Interviewer: An aspartate on one helix of the target, a glutamine amidotransferase from Alphaproteobacteria, meets a tyrosine, a proline and an arginine of our nanobody.

The target sequence is: MFTLTISDKPIAITNADEEEARELLMSEDFKEDLKYLESEGAPIWDGFATLNVRPATEEEKAEFEGADFDDEEDEDDDEEDGPYIMFLVDVTDPDEADED

The starting nanobody is: QVQLVESGGGLVQPGGSLRLSCAASGFYAKYGYGGRMGWFRQAPGQGLEAVAAIRLLPRRTYYADSVKGRFTISRDNSKNTLYLQMNSLRAEDTAVYYCAASGYYDYLPFENYDYWGQGTLVTVSS

Predicted complex (target, then binder):
């Protein structure tokens, strides 16, 4: 599992392998969404802060898998299911957040 | 276990309207990004055709050129229900309509859907 950081702050985690994780988390589409989506009332990424992809920590893996990260999640790397991406921060879509 | 159940199909005259619904159960955006839902259709003797898709976060909508301006995809987040409002229906819209969902990321909005409903028939005929 791999984690995207912004200025060393963990932002998102994926179960993709290293090559695919770097491609997805550093893609222009994902970067545009980071500038659009908000956390704590501001965009997740200002467009300038350093983005980095690194191996996930055990705590981040546990958060991805729920309470029990010692399940057989590290077993098979079947590609039949696509990669999942989870945010490690609270995320708000500004177009839906306050629309009533 | 994910289940998608379509409803709202039927017989309608050209120029008429129908609203399709898709009730989703067991499908949860556990991962928060890359989740999508969509409508696909298959006319008799034809291949599967993408109709409309919606990304859940951020919310974005996509339409096939053949339905732009006539069809509207929407979702009720509180009820986990997907809708397709079909207006100005034409004979060529006659098809079985399928609801589909995916929890994993794809930059192409109409590709690689995991979960499928059984379909609802829409017939546009006088």
């Amino acid at each position: 599992m791999f984690t995207l950081t912004i200025s060393d702050k963990p932002i998102a985690i994926t179960n993709a392998d290293e090559e695919e994780a770097r491609e997805l988390l550093m893609s222009e589409d994902f970067k545009e969404d980071l500038k659009y989506l908000e956390s704590e009332g501001a965009p997740i990424w200002d467009g300038f802060a350093t983005l980095n992809v690194r191996p996930a920590t055990e705590e981040e893996k546990a958060e991805f898998e729920g309470a029990d990260f010692d399940d057989e999640e590290d077993e098979d790397d079947d590609e039949e299911d696509g990669p999942y991406i989870m945010f490690l921060v609270d995320v708000t879509d500004p177009d839906e957040a306050d629309e009533d | 276990q994910v289940q998608l159940v379509e409803s709202g199909g039927g017989l309608v005259q050209p120029g008429g309207s129908l609203r399709l619904s898709c009730a989703a159960s067991g499908f949860y955006a556990k991962y928060g990004y890359g989740g999508r839902m969509g409508w696909f259709r298959q006319a008799p003797g034809q291949g599967l055709e993408a109709v409309a898709a919606i990304r859940l976060l951020p919310r974005r909508t996509y339409y096939a050129d053949s339905v732009k301006g006539r069809f509207t995809i929407s979702r009720d987040n509180s009820k986990n229900t997907l809708y397709l409002q079909m207006n100005s229906l034409r004979a060529e819209d006659t098809a079985v309509y399928y609801c589909a969902a995916s929890g994993y990321y794809d930059y192409l909005p109409f590709e690689n859907y995991d979960y499928w409903g059984q379909g609802t028939l829409v017939t546009v005929s006088s």

How do they fit together?

Designer: That aspartate is D33, numbering each chain sequentially rather than by antibody convention. The binder's CDR1 pairs with a target strand, CDR2 lies against the helix, and CDR3 reaches an acidic loop. All structures and binding effects here come from computer prediction, not laboratory measurement.

Interviewer: Binder Y33 touches target F30, D33, I85 and F87, hydrogen bonding to D33 and the I85 backbone. What does Y33I do?

Designer: It is strongly disfavored by the calculation. The mutant has no reliable placement, so I can only infer that the ring or its hydroxyl matters.

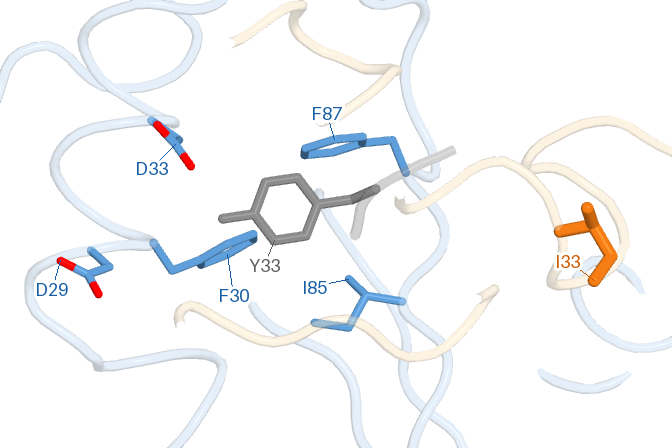
Y33I overlaid on the parent's pose, with the old side chain gray, the new orange, and target F30, D33, I85 and F87 blue. Here and below, any dashes link polar atoms that lie close in one sampled model; the text goes by what most predictions agree on, which may be fewer bonds.

Interviewer: And Y104R, where the tyrosine rests against target D81, G82, P83 and Y84?

Designer: The calculation strongly favors it, and it becomes the parent sequence. Arginine keeps those contacts except P83, and binder D114 no longer sits near the like-charged D81. A positive side chain plausibly suits this acidic loop.

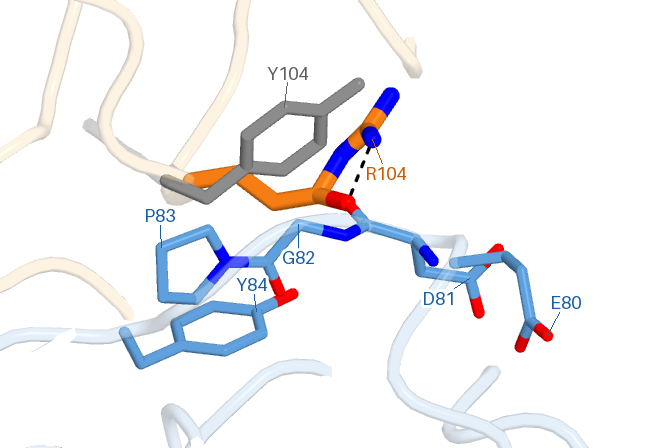
Y104R beside target E80 through Y84.

Interviewer: Suppose Y33I, at the helix and strand contact, comes with G103D, whose glycine grazes target Y84.

Designer: The pair is heavily disfavored, with no dependable pose. Y33I was already costly alone, so the aspartate's share is unknown.

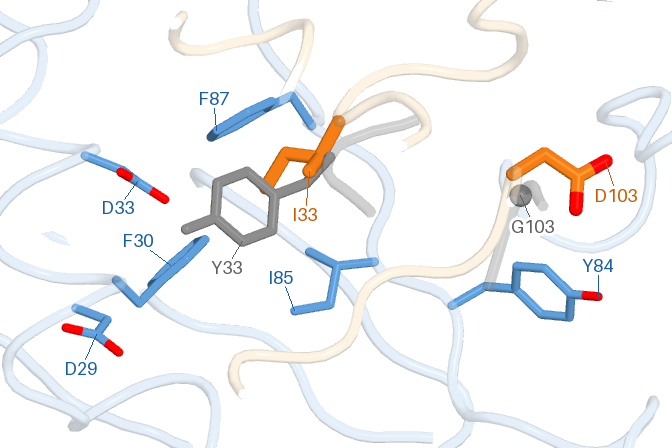
Y33I and G103D with target F30, D33, Y84, I85 and F87.

Interviewer: Binder P58 in CDR2 nestles against target D33, Y36 and L37. How does P58S fare?

Designer: It is also strongly disfavored, and its binding geometry is uncertain. Proline probably supplies both a nonpolar surface and a loop stiffness that serine lacks.

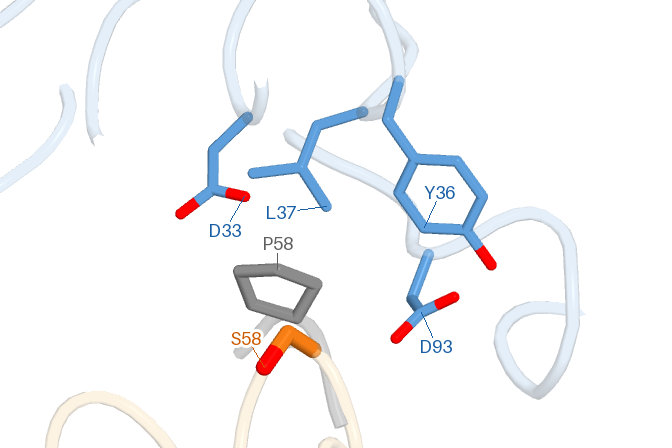
P58S overlaid on the parent's pose, near target D33, Y36 and L37.

Interviewer: What about Y105I? That tyrosine contacts target L24 and I85 and shares a backbone hydrogen bond with P83.

Designer: The calculation disfavors it. Isoleucine retains those contacts and also leans on P83, but the salt bridge from binder R59 to target E96 disappears. A flat ring may fit here better than a branched chain.

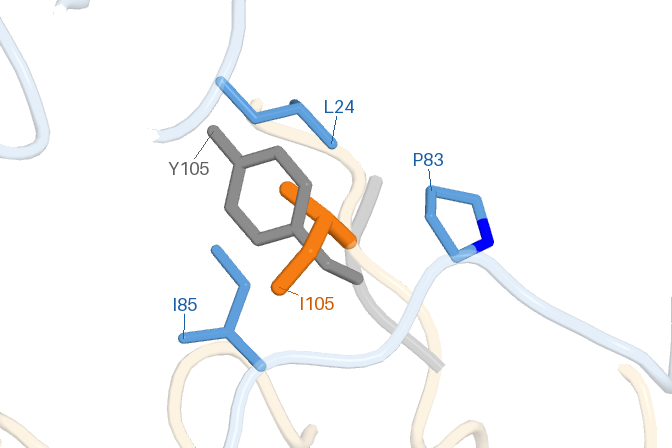
Y105I with target L24, P83 and I85.

Interviewer: Binder L57 sits among target L37, F87 and V91. What happens with L57K?

Designer: This mutant is disfavored. Lysine keeps L37 and V91 but loses F87, the pose shifts, and binder D114 approaches target D81 again. The hydrophobic patch probably accommodates a charge poorly.

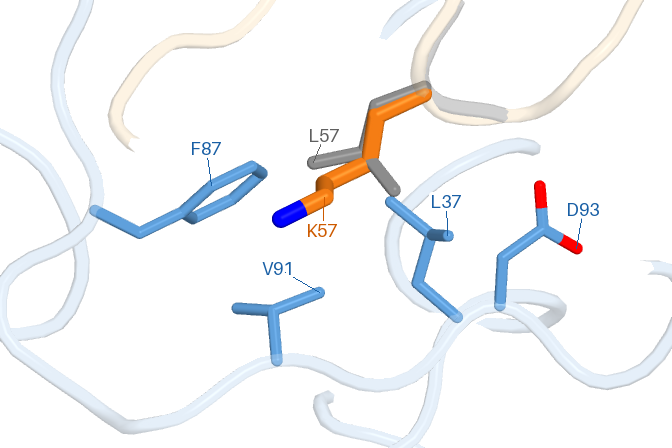
L57K with target L37, F87 and V91.

Interviewer: The parent's R104 lies against target D81, G82 and Y84. How about R104H?

Designer: The calculation is essentially indifferent, so arginine stays. Histidine holds the same contacts and hydrogen bonds to the D81 backbone, although binder D114 comes near D81. Since histidine is mostly neutral, a full positive charge seems unnecessary.

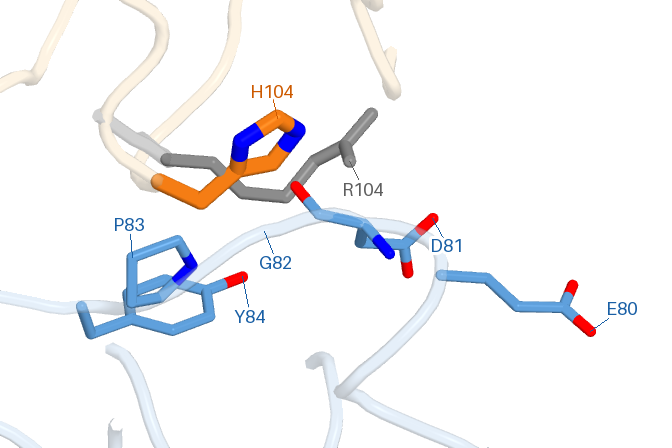
R104H beside target E80 through Y84.

Interviewer: And R104G, at that same loop contact?

Designer: That is disfavored by the calculation. Glycine only brushes target G82, P83 and Y84, and binder D114 again nears D81. Histidine tolerates that proximity, so lost side-chain packing is the likelier cause.

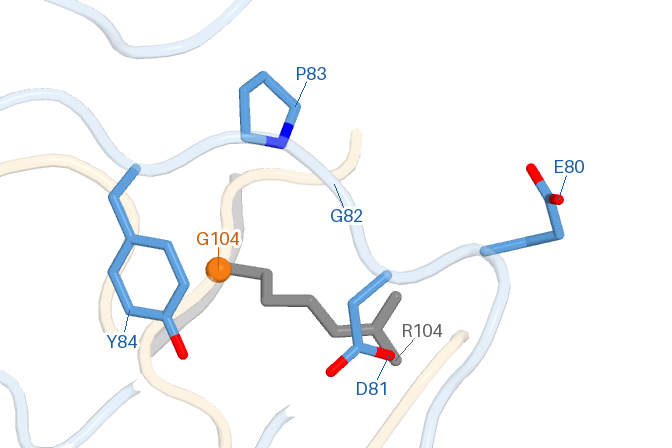
R104G beside target E80 through Y84.

Interviewer: Next door, binder G103 hardly reaches target Y84. What does G103Q give?

Designer: A result about level with the parent sequence, which keeps its glycine. Glutamine contacts target F69 and Y84, and binder Y31 gains a hydrogen bond to target D90. The contacts don't explain why no advantage follows.

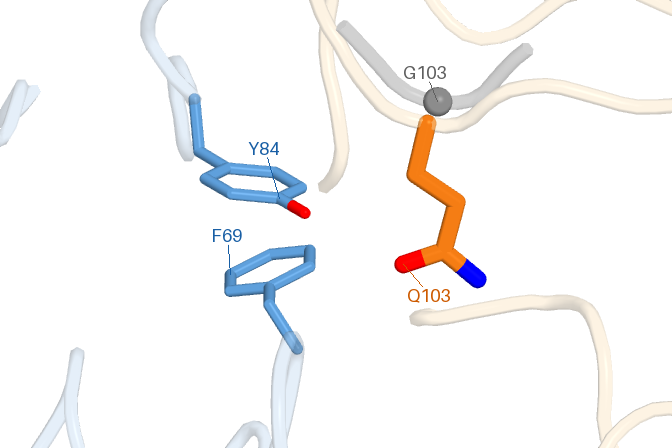
G103Q with target F69 and Y84.

Interviewer: Returning to the leucine against target L37, F87 and V91, what about L57R?

Designer: The calculation strongly disfavors it. Like lysine, arginine loses F87, again suggesting that this patch prefers a nonpolar partner. New backbone hydrogen bonds, from binder G26 to target D71 and binder Y28 to target F69, do not compensate.

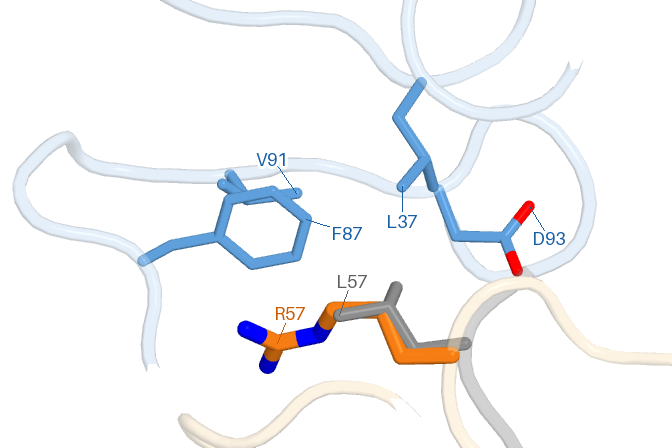
L57R with target L37, F87 and V91.

Interviewer: Now combine R104G, at the target's D81 loop, with D106G, whose aspartate has no consistent target partner.

Designer: Together they are heavily disfavored. G104 skims the loop, G106 stays unengaged, and the pose shifts. Binder D114 nears target D81, and binder R59 loses its salt bridge. The penalty exceeds that of R104G alone, perhaps because another glycine makes CDR3 too flexible.

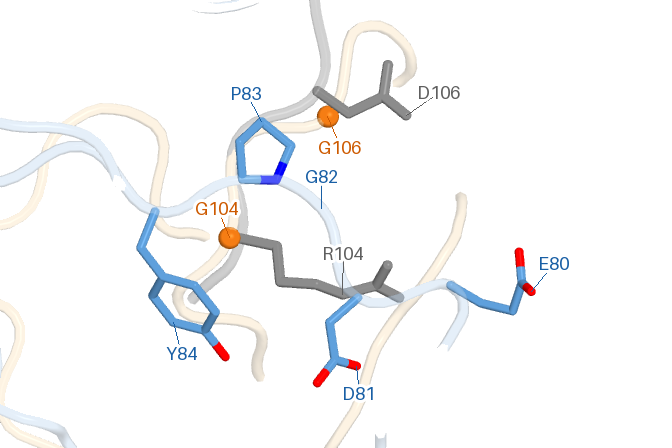
R104G and D106G with target E80 through Y84.

Interviewer: In CDR1, G32 makes only glancing contact with target I85. How does G32L compare?

Designer: It is favored by the calculation and joins the parent sequence. Leucine reaches target F69, Y84 and M86, apparently filling a hydrophobic space. Binder Y28 gains packing and a backbone hydrogen bond with F69, and binder V2 meets target D70, though the R59 salt bridge goes.

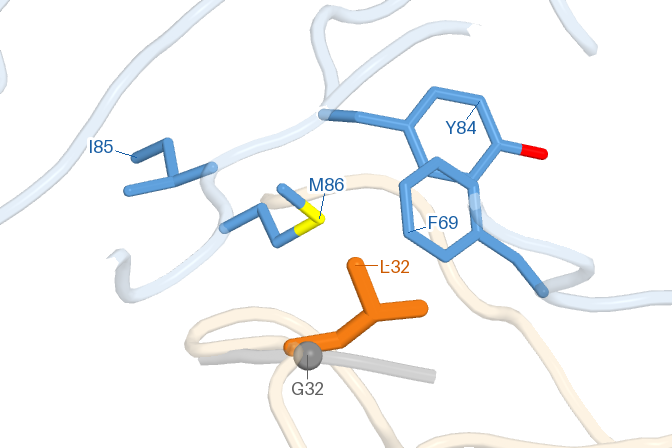
G32L with target F69, Y84, I85 and M86.

Interviewer: Take Y31R with Y33R. Binder Y31 hydrogen bonds to target D90 and the F87 backbone, while Y33 contacts target F30, D33, I85 and F87.

Designer: The calculation disfavors the pair. Both backbone pairings survive, R31 touches target M86 and trades D90 for a salt bridge with E63, and R33 forms one with target D33. Those bridges may not repay burying charge among nonpolar residues, but neither mutation is isolated.

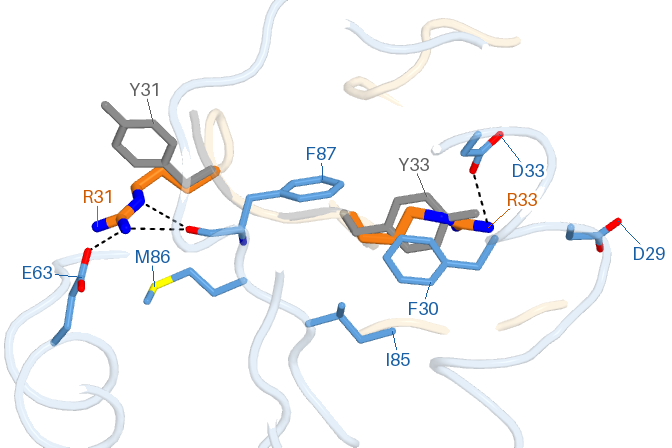
Y31R and Y33R with target F30, D33, E63, M86 and F87.

Interviewer: What of R104V with Y113S? The arginine now touches target G82 and Y84, and the tyrosine has no lasting target contact.

Designer: This mutant is strongly disfavored. Valine keeps those contacts and serine gains none, yet binder V2 and Y28 let go of target D70 and F69. Altered loop support is possible, and either mutation could be responsible.

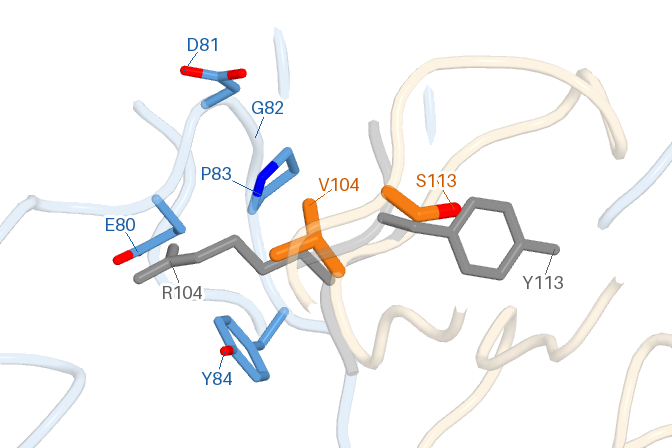
R104V and Y113S with target E80 through Y84.

Interviewer: Consider Y28N with Y31G. Binder Y28 has packing and a backbone bond with target F69, and Y31 bonds to target F87 and D90.

Designer: The calculation favors them, so both enter the parent sequence. N28 only grazes F69, G31 keeps just the F87 backbone bond, and binder V2 and Y115 stop packing against target D70. These thinner contacts don't explain the gain, and neither mutation can be credited alone.

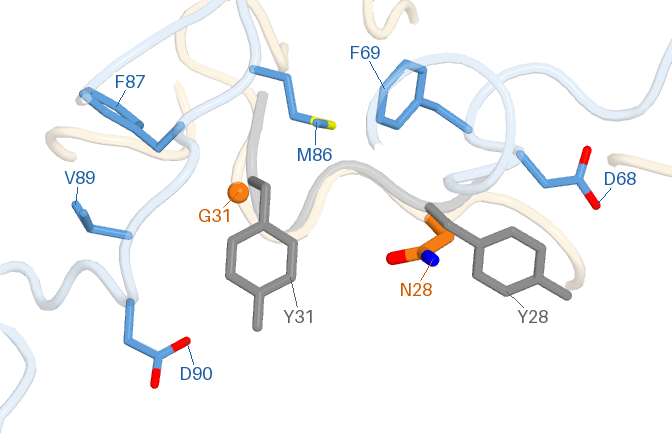
Y28N and Y31G with target F69, M86, F87 and D90.

Interviewer: And Y105F, where tyrosine meets target L24, I85 and the P83 backbone?

Designer: It is neither favored nor disfavored, so tyrosine remains. Phenylalanine preserves those contacts, and binder Y107 now touches L24. Alongside the isoleucine result, this suggests the ring matters more than the hydroxyl.

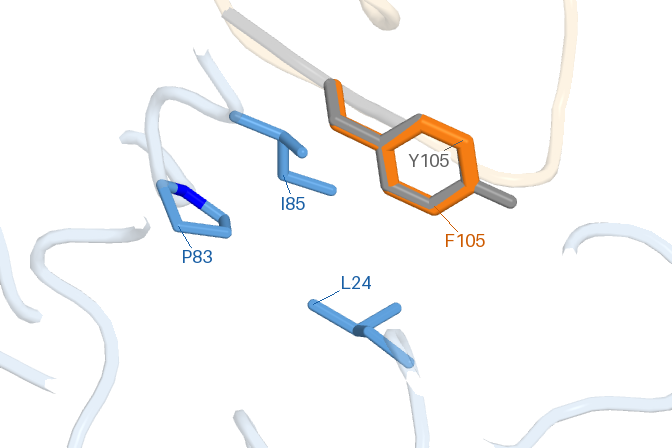
Y105F with target L24, P83 and I85.

Interviewer: How about G31F with L32V? The glycine pairs with the target's F87 backbone, and the leucine contacts F69, Y84 and M86.

Designer: That combination is disfavored by the calculation. F31 keeps the backbone bond and reaches target A67, F69 and M86, but V32 retains only F69. Binder Y115 regains its packing with target D70, while R59 loses its packing with E96. Valine may be too short, though the phenylalanine could also contribute.

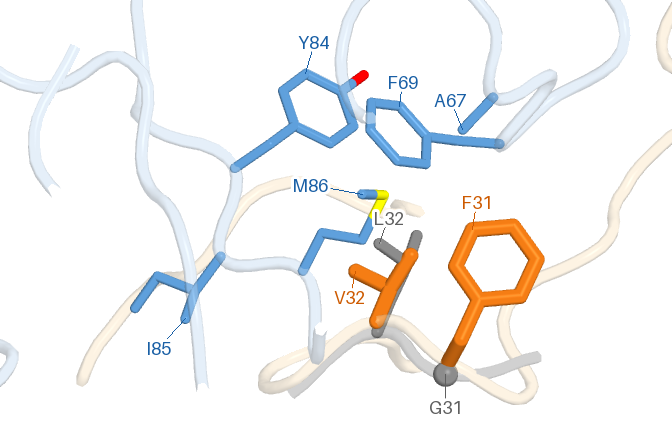
G31F and L32V with target A67, F69, Y84 and M86.

Interviewer: What does Y33I do in this parent sequence, where tyrosine still contacts target F30, D33, I85 and F87?

Designer: The calculation strongly disfavors it. Isoleucine keeps those neighbors and the I85 backbone bond, but cannot hydrogen bond to the D33 side chain. Nonpolar contact alone appears insufficient here.

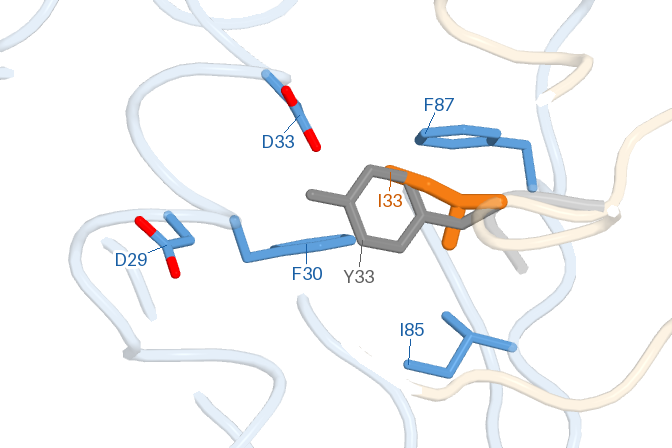
Y33I with target F30, D33, I85 and F87.

Interviewer: Which sequence ranks highest overall?

Designer: The one carrying Y28N, Y31G, G32L and Y104R. It is strongly favored over the start, and its interface is confidently predicted.

Its sequence is: QVQLVESGGGLVQPGGSLRLSCAASGFNAKGLYGGRMGWFRQAPGQGLEAVAAIRLLPRRTYYADSVKGRFTISRDNSKNTLYLQMNSLRAEDTAVYYCAASGRYDYLPFENYDYWGQGTLVTVSS

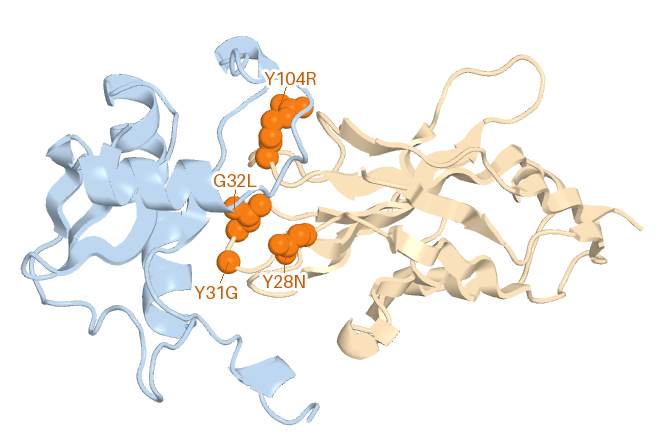
The whole final complex, with the target pale blue, the binder pale orange, and side chains that differ from the start as orange spheres.

Interviewer: So what does this target want from a binder?

Designer: The predictions favor a CDR1 whose backbone pairs with target I85 and F87. Tyrosine at binder position 33 covers the hydrophobic surface while hydrogen bonding to target D33, and leucine at 32 fills the space by F69, Y84 and M86. Asparagine at 28 and glycine at 31 are favored as a pair, for unclear reasons.

In CDR2, they favor leucine at 57 and proline at 58 around target L37, with binder R60 forming a salt bridge to D33. In CDR3, they favor arginine or histidine at 104 against the acidic loop, and tyrosine or phenylalanine at 105 beside target L24 and I85.

They argue against isoleucine at 33 or 105, serine at 58, and glycine or tyrosine at 104. Acidic as this target is, the predicted value of positive charge depends on location: it suits position 104, but should be kept away from the hydrophobic patch that position 57 faces.